# Mutating an antibody Fv against HpaR

The target is HpaR, the homoprotocatechuate degradation operon regulator from Gammaproteobacteria: MPKENEILSLLLVKARESAVSCVRPILAKHEITEQQWRVIRVLSDSEDINAQRLATDSCILSPSLSRILTRLSGDGIIIRKADKTDQRAQTIRLSAKGRRLHKKLLPLVEKEYQTLTKNVGKDTVNRLLPLLQKYSEYHPARPDA

Starting Fv, numbered sequentially along each chain: VH: QVQLVQSGAELKKPGSSVKVSCKASGYTFTASYMNWVKQAPGQGLEWIGRIFPFDGDTHYNQDFKDKATLTVDKSTNTAYMELSSLRSEDTAVYYCARLKHGSLFDWGQGTLVTVSS VL: DIQMTQSPSTLSASVGDRVTITCKASENINNYLSWYQQKPGKAPKLLIYGASALRTGVPSRFSGSGSGTDFTLTISSLQPDDFATYYCGQRYYRGITFGQGTKVEVK

Modelled complex:
Amino acid sequence: MPKENEILSLLLVKARESAVSCVRPILAKHEITEQQWRVIRVLSDSEDINAQRLATDSCILSPSLSRILTRLSGDGIIIRKADKTDQRAQTIRLSAKGRRLHKKLLPLVEKEYQTLTKNVGKDTVNRLLPLLQKYSEYHPARPDA
Amino acid sequence: QVQLVQSGAELKKPGSSVKVSCKASGYTFTASYMNWVKQAPGQGLEWIGRIFPFDGDTHYNQDFKDKATLTVDKSTNTAYMELSSLRSEDTAVYYCARLKHGSLFDWGQGTLVTVSS
Amino acid sequence: DIQMTQSPSTLSASVGDRVTITCKASENINNYLSWYQQKPGKAPKLLIYGASALRTGVPSRFSGSGSGTDFTLTISSLQPDDFATYYCGQRYYRGITFGQGTKVEVK
Repeated sequence: MPKENEILSLLLVKARESAVSCVRPILAKHEITEQQWRVIRVLSDSEDINAQRLATDSCILSPSLSRILTRLSGDGIIIRKADKTDQRAQTIRLSAKGRRLHKKLLPLVEKEYQTLTKNVGKDTVNRLLPLLQKYSEYHPARPDA
Repeated sequence: QVQLVQSGAELKKPGSSVKVSCKASGYTFTASYMNWVKQAPGQGLEWIGRIFPFDGDTHYNQDFKDKATLTVDKSTNTAYMELSSLRSEDTAVYYCARLKHGSLFDWGQGTLVTVSS
Repeated sequence: DIQMTQSPSTLSASVGDRVTITCKASENINNYLSWYQQKPGKAPKLLIYGASALRTGVPSRFSGSGSGTDFTLTISSLQPDDFATYYCGQRYYRGITFGQGTKVEVK
């Protein structure tokens, strides 16, 4: 079982790379990395969210996220504001430029993922999705005691 | 828009059973745990258990393993909780709630179950 | 089971006050801690997940902090809409355990 767990961990990395590689060329044409795209996607569903939520929802570690937000802010894609009641709290939202970029890229990215789903097999993806959701809700188990 | 709509209030006698429903919409029903929570009058929140609709896998709070039975109907996107051998201490509001990001993101409106002779 | 202890049980406050509610876990739960708000006759409402992630639509005056065993919910400037009961809840291992609740009421 320990050997299978290490194999599964590597397979998840490979599966993620397989999925991400199909959209990376489109994102690169618009000078957007996959991590930047994840940030843009999370922000597209919300107005003004805090940085901690953004890190959680995008699955990007805080040091990397800080660098990504600085770059996106410098490119005019996001707006960062310090919370007036707590200077350490930041809220982030897409700018108008960022929303236009998201609207432009979303259908292109969705088309690539639709092609990937077709190639993998719709039945396979339909079975994977709930199992991966269940798996990702697990956290390190503490021993019974 | 996620919605969890629960069945209406129930008035029951001791010793009987009740089945509360929770109809889900606005998300992929099979891909999220459905949880059930008890709140007795004037009291806090107590977790009853959860079910994963894709495979029917359940986990119960030990205090409820002989009291509650959780099921789902995937064809109607509905979760059920049955409470057996009702007693006065089972009088409470019962909530269904969907797990997302390790937290109960979406809650039903609650179902009052009253047990009295 | 992991026990969650909230303090205080009841808190009297005025509009504009900074309100702090604490939650202590009996074991290390990393950041698998949530904060819920409940008003009378209503279902609980998630405010904060992952100890500090603010849910969409929740005002920025709410913040969460902490990791491990000690967690804090802060309301930087209490508003009339914030008088309610607050619960912490953990989902680190298998099940969910809630704190006993903190009622925030008008001073």

All structures and binding changes here are computer predictions, not laboratory measurements.

## 1. Heavy-chain G102->H

G102, in CDR-H3, hydrogen-bonds through its backbone to the target's E137. With histidine there, predicted affinity is lower than for the starting baseline. No reliable pose emerges, so contacts cannot explain why histidine fares poorly in this setting.

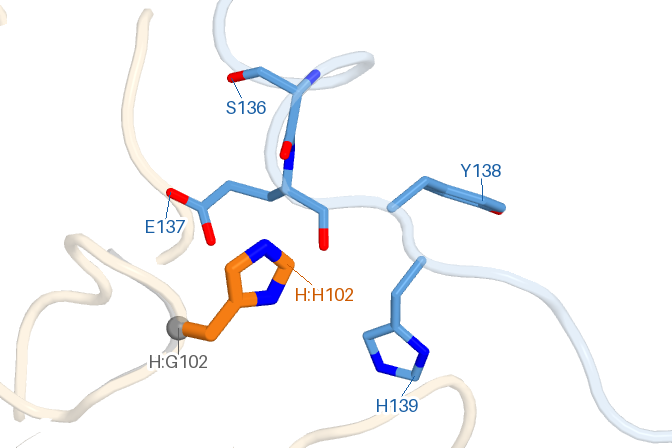
Heavy-chain G102->H overlaid on the baseline pose near target S136 to H139, with the old residue gray, the new orange and the target blue. Throughout, dashed lines are the polar contacts of just the one model drawn; the text counts only contacts that most of the models share.

## 2. Heavy-chain D55->S + L99->Q, light-chain Y32->H + Y92->F

Heavy-chain D55 forms a salt bridge with target K134, and L99 rests against target E137. Light-chain Y32 packs against target H139, while Y92 grazes H139 and P140. The candidate comes out far behind in the prediction, with no dependable pose. Losing the salt bridge may contribute, but the four effects cannot be separated.

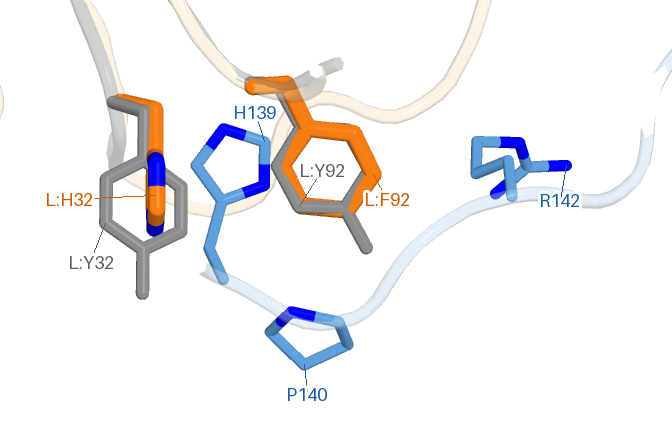
Light-chain Y32->H + Y92->F overlaid on the baseline pose beside target H139, P140 and R142.

## 3. Heavy-chain F52->I + F54->W, light-chain Y49->D + L54->S

Both CDR-H2 phenylalanines lie against target P130, with F52 also reaching K134 and F54 reaching L131. Light-chain Y49 hydrogen-bonds to target R53 and D57 and packs against R53 and T56; L54 bonds through its backbone to target N50 and R53. Predicted affinity is much lower, and the placement is uncertain. Disturbing two patches at once may be too much.

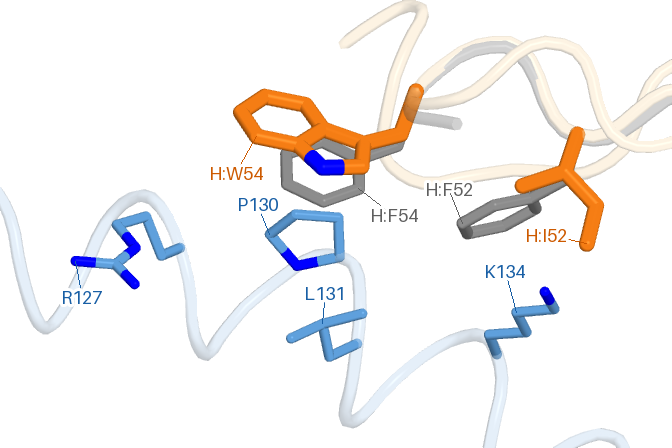
Heavy-chain F52->I + F54->W overlaid on the baseline pose near target R127, P130, L131 and K134.

## 4. Light-chain Y49->T

Here the framework tyrosine touching target R53, T56 and D57 changes alone. The candidate falls far behind in the prediction and has no trustworthy pose. Threonine retains a hydroxyl, but probably lacks the reach and flat surface that let tyrosine both bond and pack along this helix.

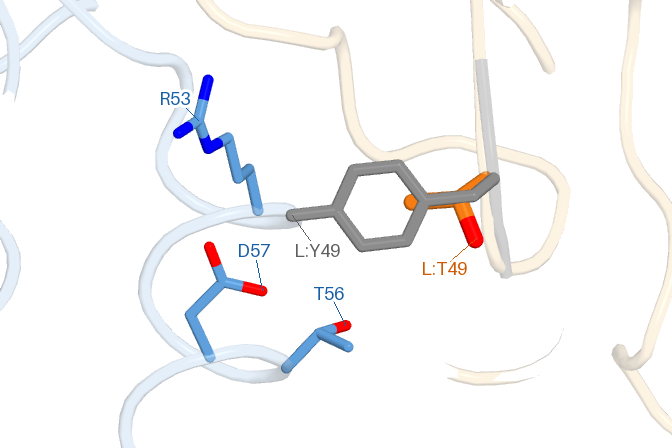
Light-chain Y49->T overlaid on the baseline pose beside target R53, T56 and D57.

## 5. Light-chain S52->G

S52, in CDR-L2, packs against target Q52 and makes a backbone hydrogen bond to target N50. Predicted affinity is higher with glycine, and this becomes the baseline. The backbone bond survives, while the Q52 contact and a salt bridge from light-chain E27 to target R142 disappear. Those losses do not explain the gain; perhaps glycine lets the loop settle more comfortably.

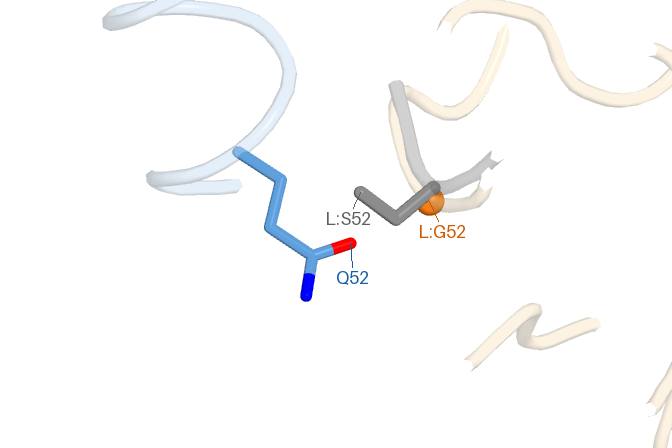
Light-chain S52->G beside target Q52.

## 6. Heavy-chain D57->W, light-chain Y49->E + Y92->T + Y93->L

Heavy-chain D57 packs and forms a salt bridge with target K134. Light-chain Y49 engages target R53, T56 and D57, Y92 brushes target H139, and Y93 contacts A141. The prediction puts this candidate far behind, without a credible pose. Losing Y49 is a plausible cause, given candidate 4, though the lost charge pair could also matter.

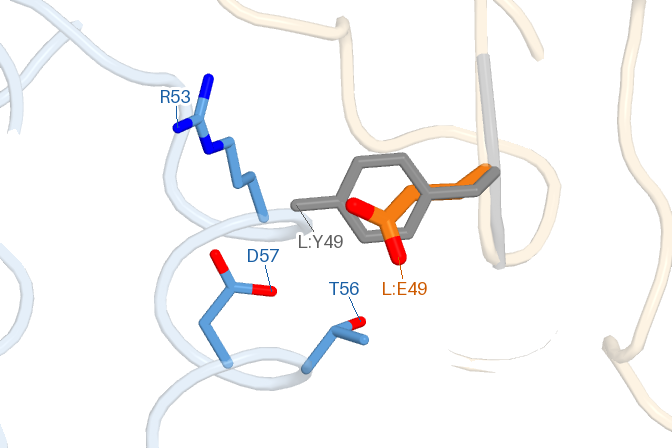
Light-chain Y49->E overlaid on the baseline pose beside target R53, T56 and D57.

## 7. Heavy-chain F52->D, light-chain G52->N + A53->G + R94->Y

Heavy-chain F52 covers target P130 and K134. Light-chain G52 bonds to target N50, A53 packs against target R53, and R94 just reaches A141. Predicted affinity is far lower, and no pose is convincing. Aspartate could pair with lysine but offers little surface for a proline ring, one possible cause among several.

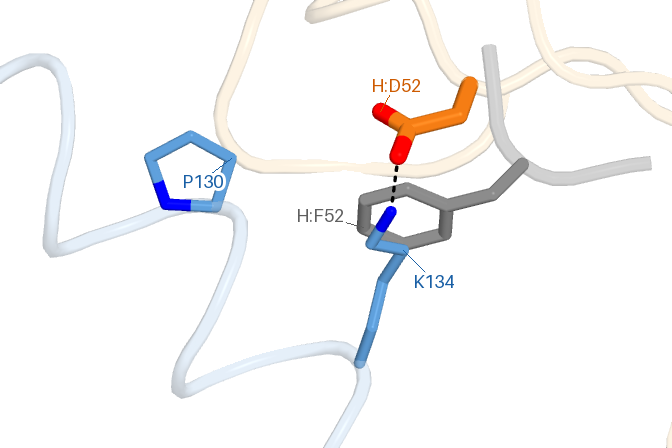
Heavy-chain F52->D with target P130 and K134.

## 8. Heavy-chain T28->D + L99->V + K100->F, light-chain A53->T

Heavy-chain T28 has no consistent target contact, L99 packs against target E137, and K100 only skims it. Light-chain A53 sits against target R53. This combination comes out well behind in the prediction. Its placement is unreliable, leaving the cause unresolved.

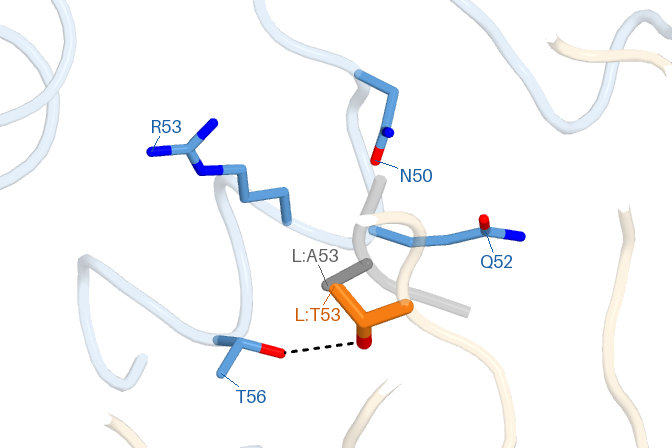
Light-chain A53->T near target N50, Q52, R53 and T56.

## 9. Light-chain A53->S

This mutation adds a hydroxyl to the alanine that touches target R53. Predicted affinity is lower, so alanine stays. Serine keeps that contact and hydrogen-bonds to target T56, while light-chain G50 gains a backbone bond to target Q52. However, light-chain Y49 stops packing against T56, and heavy-chain Y33 against target E137. The new bonds apparently do not repay the lost packing.

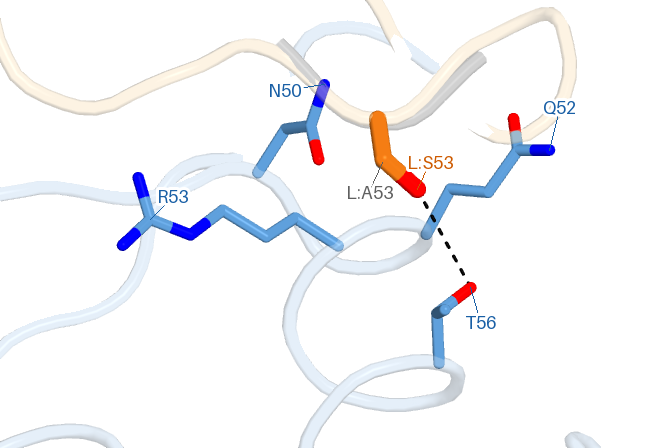
Light-chain A53->S among target N50, Q52, R53 and T56.

## 10. Heavy-chain Y33->N + F52->I + G102->Y, light-chain L54->Q

Heavy-chain Y33 packs against target K134 and E137, F52 against P130 and K134, and G102 bonds to E137. The backbone of light-chain L54 bonds to target R53. In the prediction, the candidate lands far behind.

The pose shifts. Heavy-chain N33 bonds to target E137, I52 touches only K134, and Y102 meets H139; light-chain Q54 keeps the backbone bond. The heavy chain also gains bonds to target Q133 and a salt bridge to E137, but A31, F54 and L99 lose their packing on P130, L131 and E137, respectively. Again, polar gains seem a poor exchange for packing.

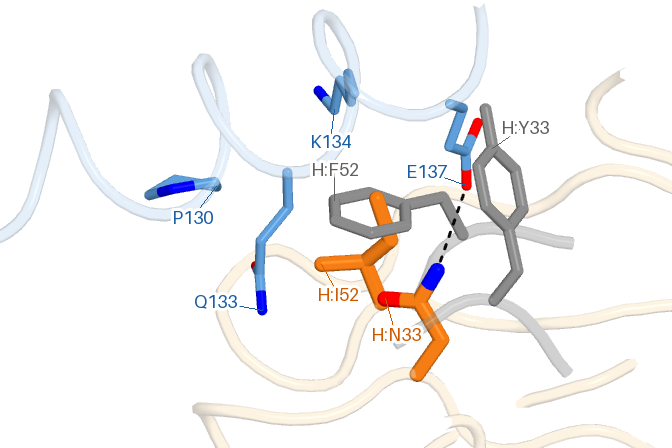
Heavy-chain Y33->N + F52->I near target P130, Q133, K134 and E137.

## 11. Heavy-chain A31->L + L99->Q + G102->H, light-chain L54->Q

Heavy-chain A31, in CDR-H1, touches target P130, while L99 and G102 meet E137. Light-chain L54 bonds to target R53. The candidate comes out ahead in the prediction, and all four mutations enter the baseline.

Heavy-chain L31 spans target L129, P130 and Q133, plausibly covering more nonpolar surface. Q99 hydrogen-bonds to both the side chain and backbone of target E137, a natural role for an amide. H102 keeps the backbone bond to E137, packs against it and bonds to the backbone of S136. Light-chain Q54 retains its bond, and E27 and Y93 engage target R142, although Y49 loses its hydrogen bond to target R53 and its packing on D57. No mutation can take sole credit, and since H102 alone was unfavorable, its value seems to depend on its companions.

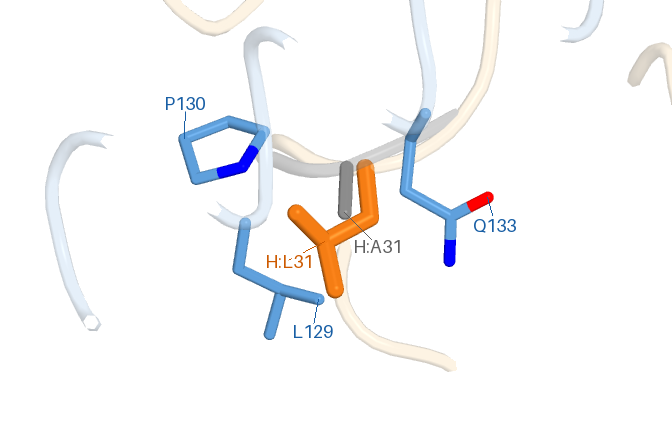
Heavy-chain A31->L beside target L129, P130 and Q133.

## 12. Heavy-chain L31->V + F52->H + H102->G, light-chain Q54->L

Heavy-chain L31 and F52 share target P130, H102 engages S136 and E137, and light-chain Q54 bonds to target R53. Predicted affinity is lower than the baseline's. Heavy-chain V31 misses target L129, H52 misses P130, and G102 keeps only its backbone bond. Q99 also loses its bond to the E137 backbone, while light-chain L54 bonds as before. Thinner coverage of this helix probably accounts for the decline.

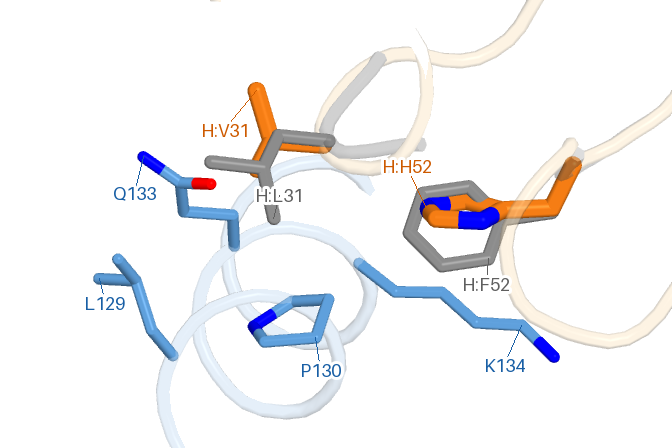
Heavy-chain L31->V + F52->H near target L129, P130, Q133 and K134.

## 13. Heavy-chain F54->Y + K100->R, light-chain R55->H + R94->N

Heavy-chain F54 packs against target P130, and K100 grazes E137. Light-chain R55 brushes target R53, while R94 has no lasting contact. Predicted affinity is higher, making this the baseline.

Heavy-chain Y54 reaches both target P130 and L131. Light-chain N94 makes a backbone-to-backbone hydrogen bond with target P140, and Y93 gains packing on P143. Heavy-chain R100 and light-chain H55 remain marginal. The added contacts may outweigh two lost hydrogen bonds, from heavy-chain Q99 to the target's E137 backbone and from light-chain Y93 to R142.

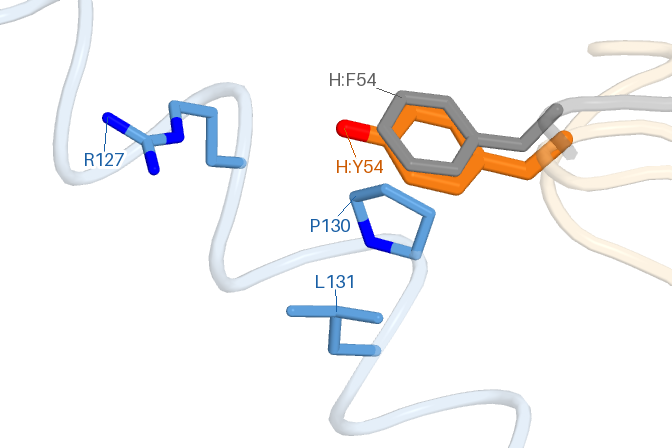
Heavy-chain F54->Y near target R127, P130 and L131.

## 14. Heavy-chain T30->V + L31->F + Y33->K, light-chain A53->V

Heavy-chain T30 skims target P130, L31 covers L129, P130 and Q133, and Y33 packs against K134 and E137. Light-chain A53 touches target R53. The candidate trails far behind in the prediction, with no reliable pose. Lysine might be repelled by target K134, or the bulkier replacements might crowd the interface.

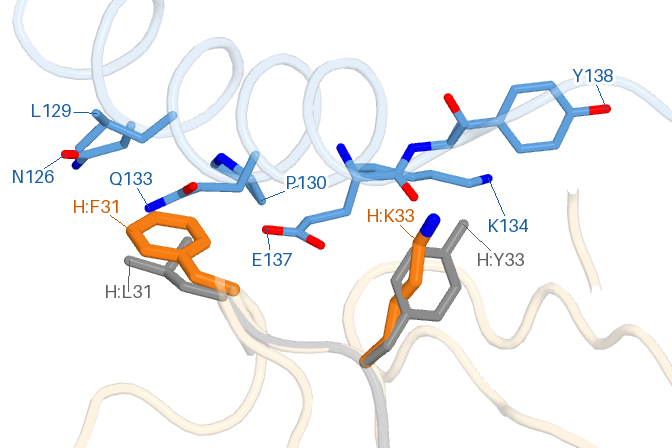
Heavy-chain L31->F + Y33->K overlaid on the baseline pose near target L129, P130, Q133, K134 and E137.

## What HpaR wants from a binder

Candidate 13 is the best design, with a confidently modelled interface and predicted affinity far higher than at the start: VH: QVQLVQSGAELKKPGSSVKVSCKASGYTFTLSYMNWVKQAPGQGLEWIGRIFPYDGDTHYNQDFKDKATLTVDKSTNTAYMELSSLRSEDTAVYYCARQRHHSLFDWGQGTLVTVSS VL: DIQMTQSPSTLSASVGDRVTITCKASENINNYLSWYQQKPGKAPKLLIYGAGAQHTGVPSRFSGSGSGTDFTLTISSLQPDDFATYYCGQRYYNGITFGQGTKVEVK

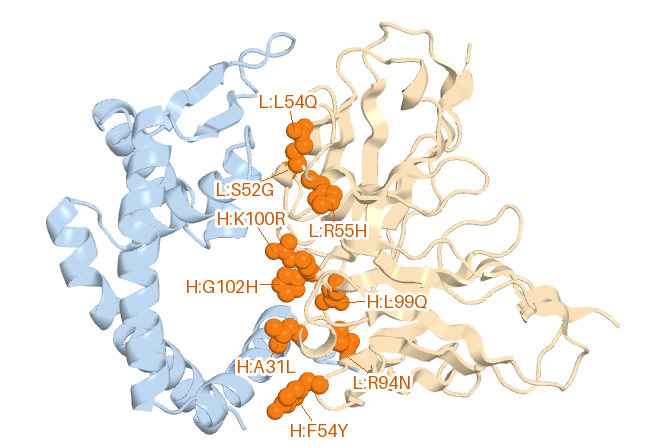
The final complex, with the target pale blue, the binder pale orange and side chains that differ from the start shown as orange spheres.

Along the target helix from L129 to E137, the predictions favor leucine at heavy-chain 31 and aromatic rings at 33, 52 and 54, with heavy-chain D55 and D57 pairing with target K134. Around target E137, they favor the hydrogen-bonding side chains of heavy-chain Q99 and H102, in the combination tested. The target's following loop, H139 to P143, is met by light-chain tyrosines 32 and 93, the backbone of N94, and acidic E27 opposite R142.

At the target's N50 to D57 patch, the predictions favor tyrosine at light-chain 49, glycine at 52 and alanine at 53, the only preferences here supported by single mutations. They disfavor shortening light-chain Y49 and trading packing for extra hydrogen bonds. Replacing heavy-chain Y33, F52 or either aspartate also looks risky, though those changes were only tried in combination.